Tuning a minibinder against a Myxococcales HAD hydrolase family protein

Target, the HAD hydrolase family protein: MSRTLPARAHRTAFAAAALATAAIGVGCTVTPMPPTVPGTPVVVFDIDGTLTDGRTTWGGPERGWCQIYSVRDGEAILRMVAAGLMVVPLSRNRTQCARLRMEHLRLDTRWTGVSDKLTALAEIVEQHAVSLAEIAFVGDGKDDAVVAKEVGLGLAVADAHPATRAAADRILAAAGGAHVMEEIEALLEGLHP

Starting binder, 63 residues with two helices: MSRFTEEEKEELKAAIHPIKKPLHRPFRRLMFQTSSPEEKQRLRKLVNALDAILRKIRKEVEE

Structure prediction before any mutation:
Amino acid sequence: MSRTLPARAHRTAFAAAALATAAIGVGCTVTPMPPTVPGTPVVVFDIDGTLTDGRTTWGGPERGWCQIYSVRDGEAILRMVAAGLMVVPLSRNRTQCARLRMEHLRLDTRWTGVSDKLTALAEIVEQHAVSLAEIAFVGDGKDDAVVAKEVGLGLAVADAHPATRAAADRILAAAGGAHVMEEIEALLEGLHP
Amino acid sequence: MSRFTEEEKEELKAAIHPIKKPLHRPFRRLMFQTSSPEEKQRLRKLVNALDAILRKIRKEVEE
């Protein structure tokens, strides 16, 4: 099987040739691409420090820890969904406030409150029948670096942890909580299904 | 137990990352320019198979 192939550079060349051959086999025609990033119809985002500025406030024993969200990001998410993009939160945040915000935006909350982001990412890929190549991920924390490396388009907010900035394919102008999803919407407008 | 030597493990670790990201970009370009849902699904199946192979190799090397 593939394990009998010569190691090292030959396996690298084989994998590249196999993907190139598959691309040719689908009969795609090439047109000039816009300067924006090619289509990533799935947007996966972290909440704390990405959708928010990372600050929390105590809402009392009944409400628990709360966050402040950008109304502009809420509108951007709704527009992206209306345009046919899949927008999915991926977060360790277990708070009621975060869950209710995602539910208000009608987002799939299955991957909020997760303990391992890579395991959750694999579940997103499997359950939505997409590929990692089709995912744009935006994050800020140290644990987001590994996610950014795995997806087709890794994005870091301006004030992200150094490891995540280094792992990202692009660094956004917006800091966490500063209308990050609106910037992502603009970035992706040159990309169509 | 792993069938790879420590040298082979290091070489595979170094090779997997440079393969994965560079291949994703042409795939994204093709997906963007492909209008047929059926052809998009064929592309997904091919890329998912490649990602799965690379993931299995990475697991073997990191253990």

The site combines target helices and loops, including Val130 to Glu134, Lys149 to Leu153, Asp169, Leu19 and the stretch from Thr31 to Thr40. All structures and outcomes here are model predictions, so experiments might show something different. Each step changes the reference, meaning the best binder so far.

Step 1 puts aspartate in place of Lys20, leucine in place of Phe32, glutamate in place of Leu43 and asparagine in place of Asp51. Computed binding goes down. Neither this variant nor the start docks reliably, so contacts cannot say why.

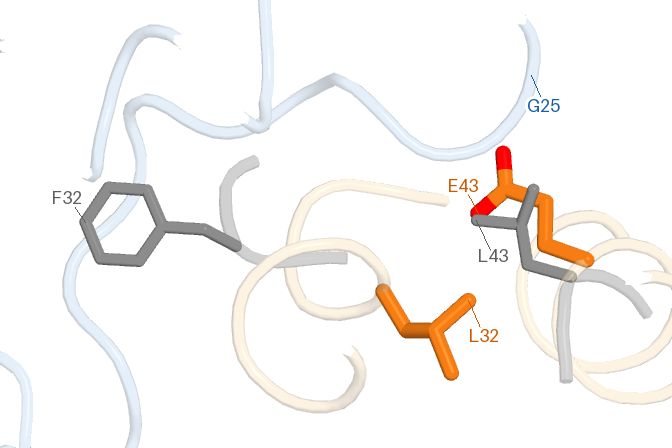
Leu32 and Glu43 near target Gly25, binders overlaid, with old side chains gray, new ones orange and target residues blue. These views use one predicted model apiece and draw its polar contacts as dashes; the text counts only contacts that most of the models share.

Step 2 tries threonine in place of Phe32, methionine in place of Arg44, phenylalanine in place of Asn48 and histidine in place of Arg58. The calculation disfavors the set. The second helix becomes greasier without finding a dependable placement.

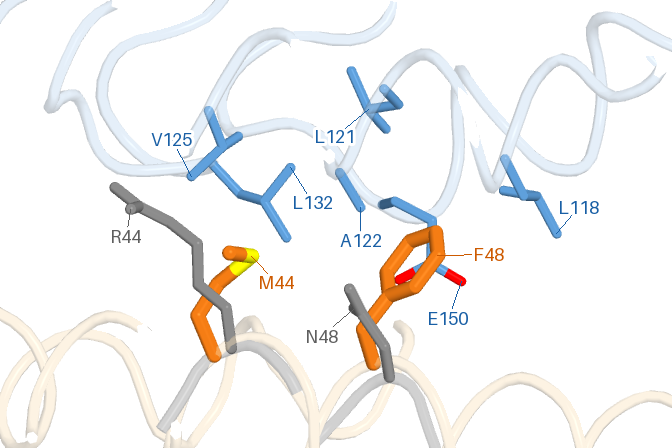
Phe48 and Met44, binders overlaid, with target Leu118, Val125, Leu132 and Glu150.

Step 3, histidine in place of Phe27, leaves computed binding about level. The ring is more polar, docking stays uncertain, and the change is not kept.

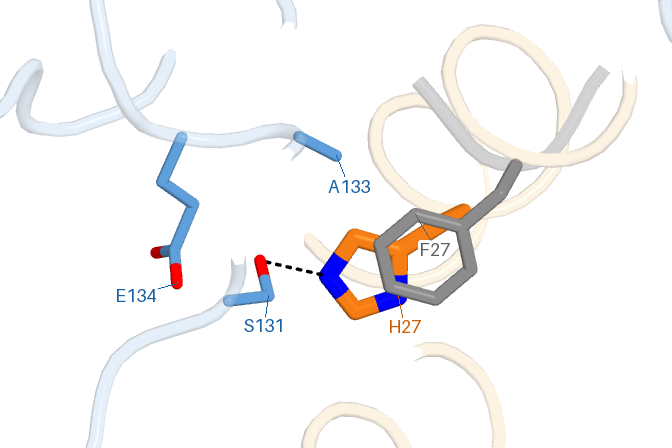
His27 with target Ser131, Ala133 and Glu134.

Step 4 brings isoleucine in place of both Glu11 and Val47, alanine in place of Leu23 and valine in place of Phe32. Computed binding drops, with no trustworthy interface to interpret.

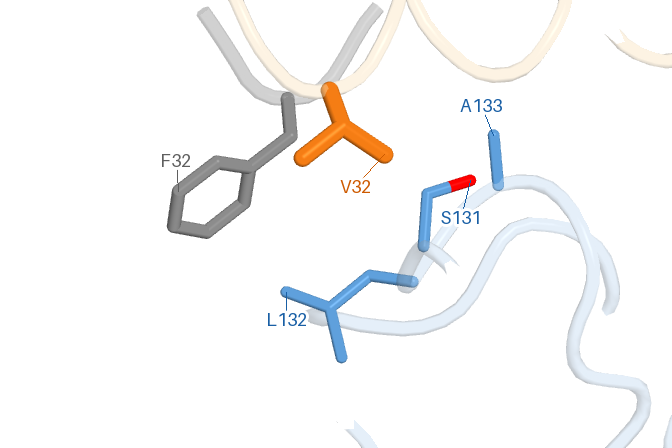
Val32, binders overlaid, with target Ser131, Leu132 and Ala133.

Step 5 combines methionine in place of Phe27, phenylalanine in place of Arg29, valine in place of Arg44 and leucine in place of Arg58. It is disfavored by the calculation. Trading positive charges for hydrophobic surface leaves the placement unresolved.

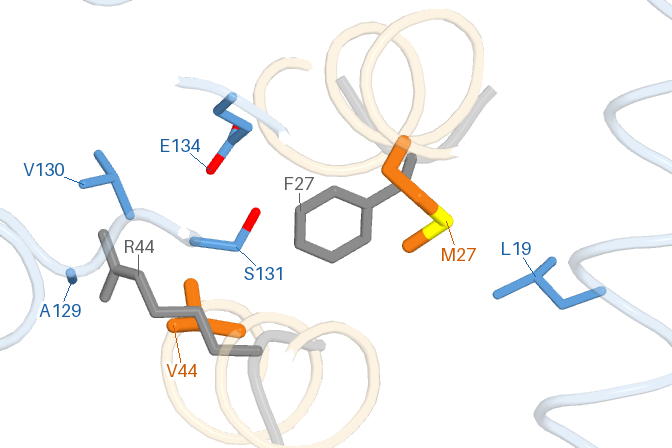
Val44 and Met27, binders overlaid, with target Leu19, Ser131 and Glu134.

Step 6 uses valine in place of Ile19, serine in place of Thr34 and tyrosine in place of both Phe32 and Leu50. Computed binding goes down, again without a credible complex. The start remains the reference.

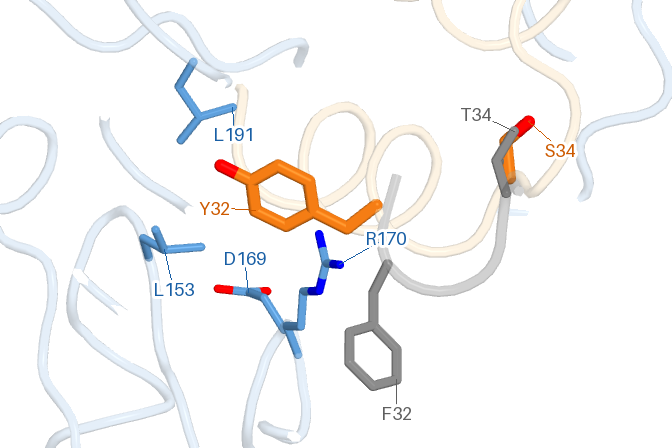
Tyr32 and Ser34, binders overlaid, with target Leu153, Asp169, Arg170 and Leu191.

Step 7 puts alanine in place of Pro22. Computed binding goes up sharply, making this the reference. The binder now docks convincingly, yet Ala22 has no lasting contact with the target. Proline lacks the backbone NH that a helix uses for hydrogen bonding, so alanine probably regularizes the first helix and positions its neighbors.

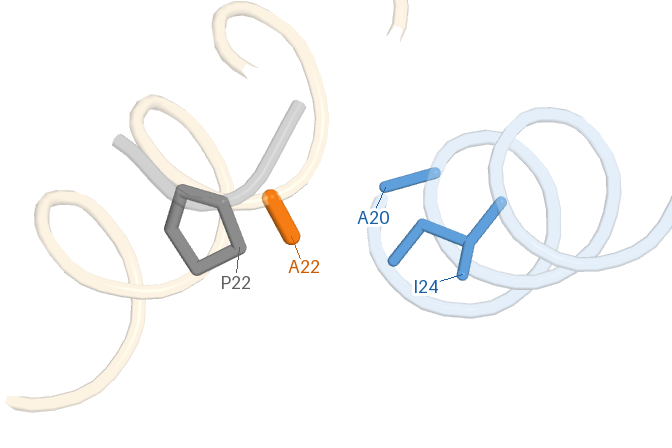
Ala22, binders overlaid, with target Ala20 and Ile24.

Step 8, glutamine in place of Phe27, is disfavored by the calculation. Phenylalanine lies against target Ser131, Ala133 and Glu134. In a shifted complex, glutamine hydrogen bonds to Ser131 and still meets Ala133 but loses Glu134. A flat ring may suit this patch better than a flexible amide.

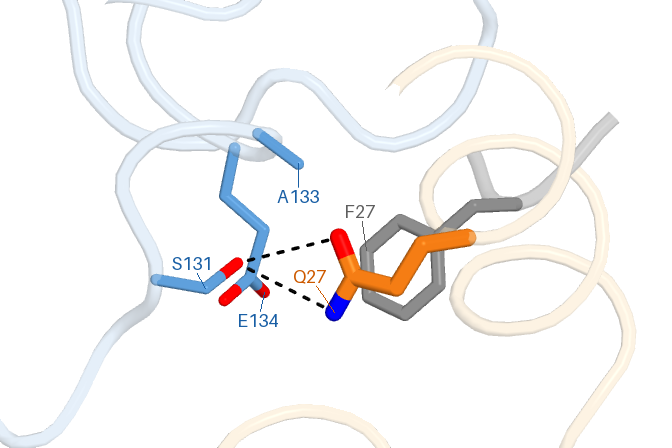
Gln27 with target Ser131, Ala133 and Glu134.

Step 9 tries alanine in place of Gln33. Computed binding is essentially unchanged, and the reference stands. The binder moves, but neither side chain holds on to the target.

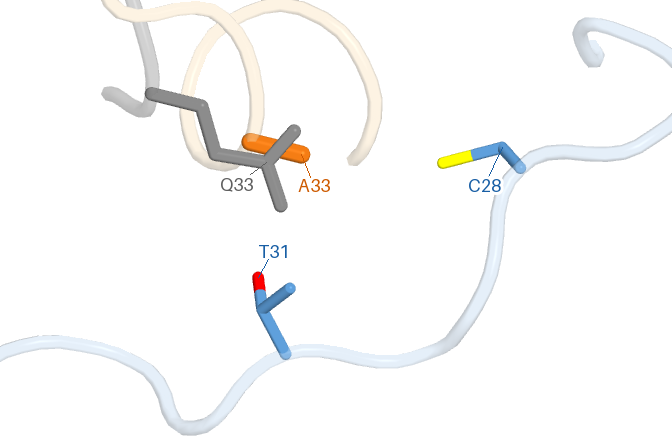
Ala33 with target Cys28 and Thr31.

Step 10, glutamate in place of Ala15, makes little difference to the calculation and is not kept. Where alanine had no partner, glutamate forms a salt bridge with target Arg8, and the shifted binder adds packing elsewhere. Extra contacts need not raise predicted affinity, perhaps because pairing charges also costs them some hydration.

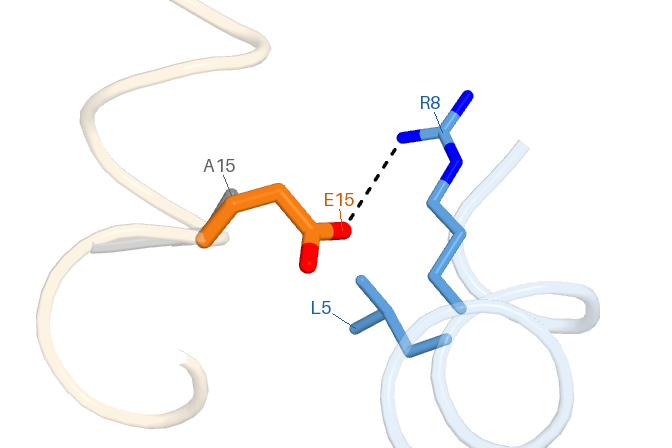
Glu15, binders overlaid, with target Leu5 and Arg8.

Step 11 has valine in place of Phe4, asparagine in place of Arg28, glutamine in place of Asn48 and tryptophan in place of Leu50. Computed binding falls steeply, and reliable docking is lost. In the reference, Arg28 and Asn48 hydrogen bond to the target backbone at Gly152 and Val130 respectively, while Leu50 rests on target Leu19. Such contacts likely depend on side-chain reach and size, though no single change can be blamed.

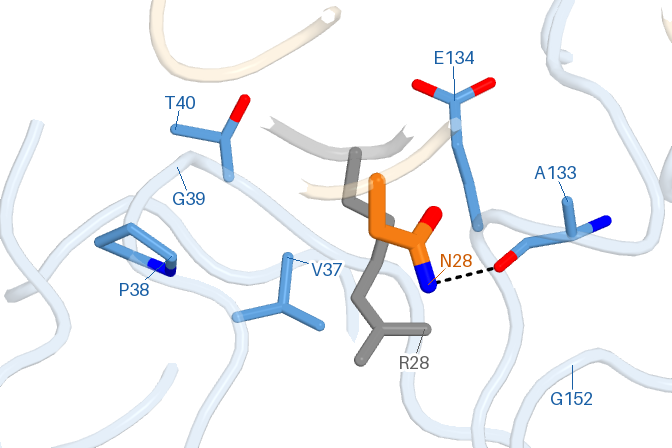
Asn28 with target Gly39, Ala133 and Gly152.

Step 12 introduces leucine in place of Arg3, valine in place of Pro26, asparagine in place of Arg44 and lysine in place of Arg58. The calculation disfavors this combination. Arg44's salt bridge with target Glu134 becomes a hydrogen bond, and Lys58 does not keep Arg58's bridge to target Glu150. Leu3 removes a like-charge approach to target Arg8, but neither it nor Val26 finds a steady partner. The lost bridges may outweigh that relief.

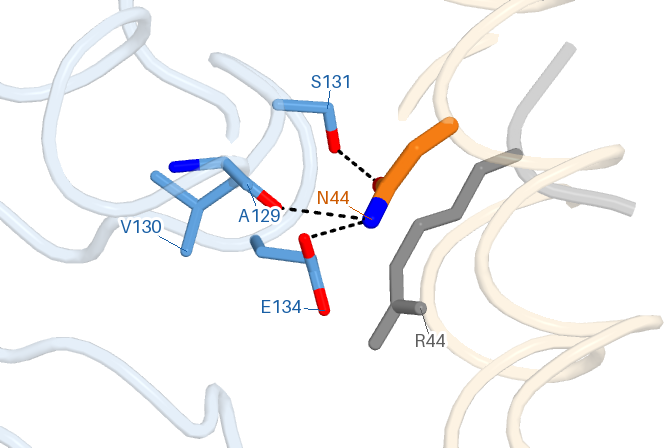
Asn44 with target Ala129, Val130, Ser131 and Glu134.

Step 13 takes valine in place of Pro26 alone. Computed binding goes up, and this becomes the reference. Proline touches target Cys28, whereas valine meets the hydrophobic target Leu19. As the binder shifts, His17 reaches target Lys149 and Lys20 bonds to the backbone of target Glu150. Removing another helical proline plausibly helps, and the other changes in step 12 apparently mask the benefit.

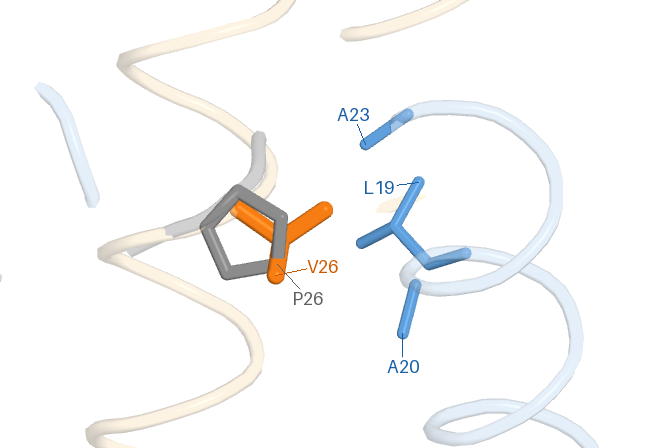
Val26, binders overlaid, with target Leu19, Ala20 and Ala23.

Step 14, alanine in place of Lys21, is strongly disfavored by the calculation. Lysine hydrogen bonds to the backbone of target Val151 and Gly152 and pairs with target Asp169. A methyl group can do neither, and the displaced binder also loses Lys20's salt bridge with target Glu150. This suggests Lys21 is an anchor.

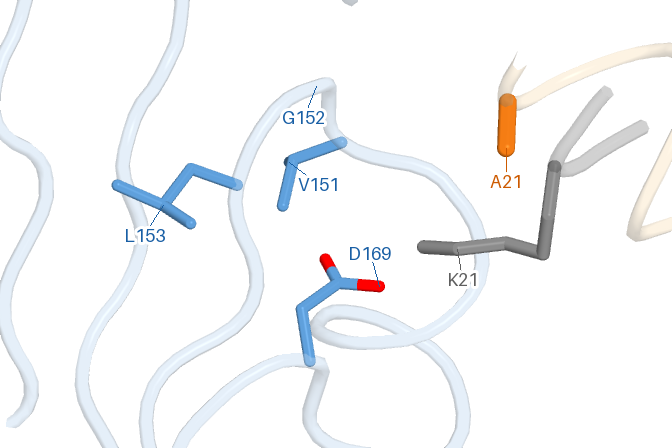
Ala21 with target Val151, Gly152, Leu153 and Asp169.

Step 15 puts glutamate in place of Ala15, histidine in place of Phe27, alanine in place of Phe32 and phenylalanine in place of Arg55. The calculation favors the set, and all four enter the reference. His27 keeps a ring against target Ser131 and Ala133 while adding a hydrogen bond to that serine. Position 32 moves from target Met33 and Pro34 to Val37 and Pro38, perhaps because alanine fits closer. Phe55 trades a salt bridge with target Glu150 for packing against that residue and target Leu118, while Glu15 only grazes target Arg8. Credit cannot be divided, although Glu15 and His27 are each neutral alone on earlier references.

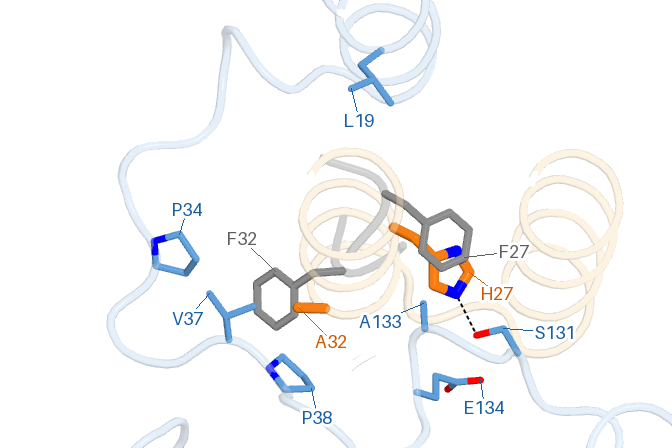
His27 and Ala32 with target Pro34, Val37, Pro38, Ser131 and Ala133.

Step 16 tries valine in place of Ile19, methionine in place of His24, tyrosine in place of Arg28 and aspartate in place of Phe55. Computed binding goes far down, and the placement becomes unreliable. In the reference, His24 nestles among target Leu132, Ala133, Val151 and Gly152, and Arg28 bonds to target Ala133's backbone. Disturbing these could be costly, as could an acid beside target Glu150, but the effects are not separated.

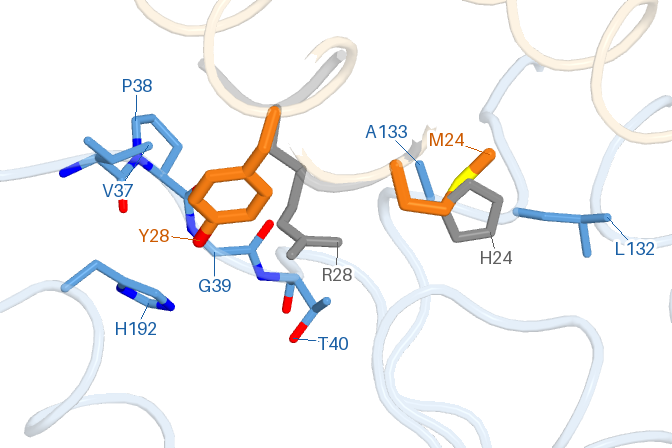
Tyr28 and Met24, laid onto the reference's placement, with target Gly39, Leu132 and Ala133.

The best design overall comes from step 15. It carries Glu15, Ala22, Val26, His27, Ala32 and Phe55, with computed binding far above the start.

Final sequence: MSRFTEEEKEELKAEIHPIKKALHRVHRRLMAQTSSPEEKQRLRKLVNALDAILFKIRKEVEE

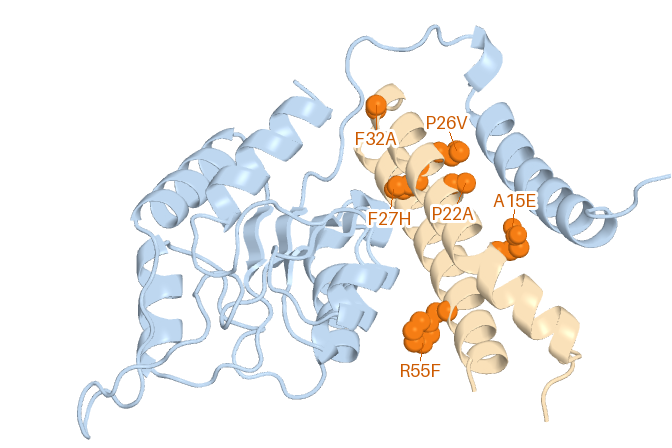
The whole final complex, target pale blue and binder pale orange, with side chains that differ from the start as orange spheres.

For this target, the predictions favor a first binder helix without proline at 22 or 26, presenting Lys21 to target Asp169 and the nearby backbone. They also appear to prefer a ring at 27 and a small hydrophobic residue at 26. On the weaker evidence of grouped changes, they favor His24 and Phe55 for packing, a small residue at 32, Arg28 and Asn48 for bonds to the target backbone, and Arg44 and Arg58 opposite target Glu134 and Glu150. They argue against trimming Lys21 to alanine, putting glutamine at 27, or replacing several of these contact residues with side chains that cannot preserve their interactions.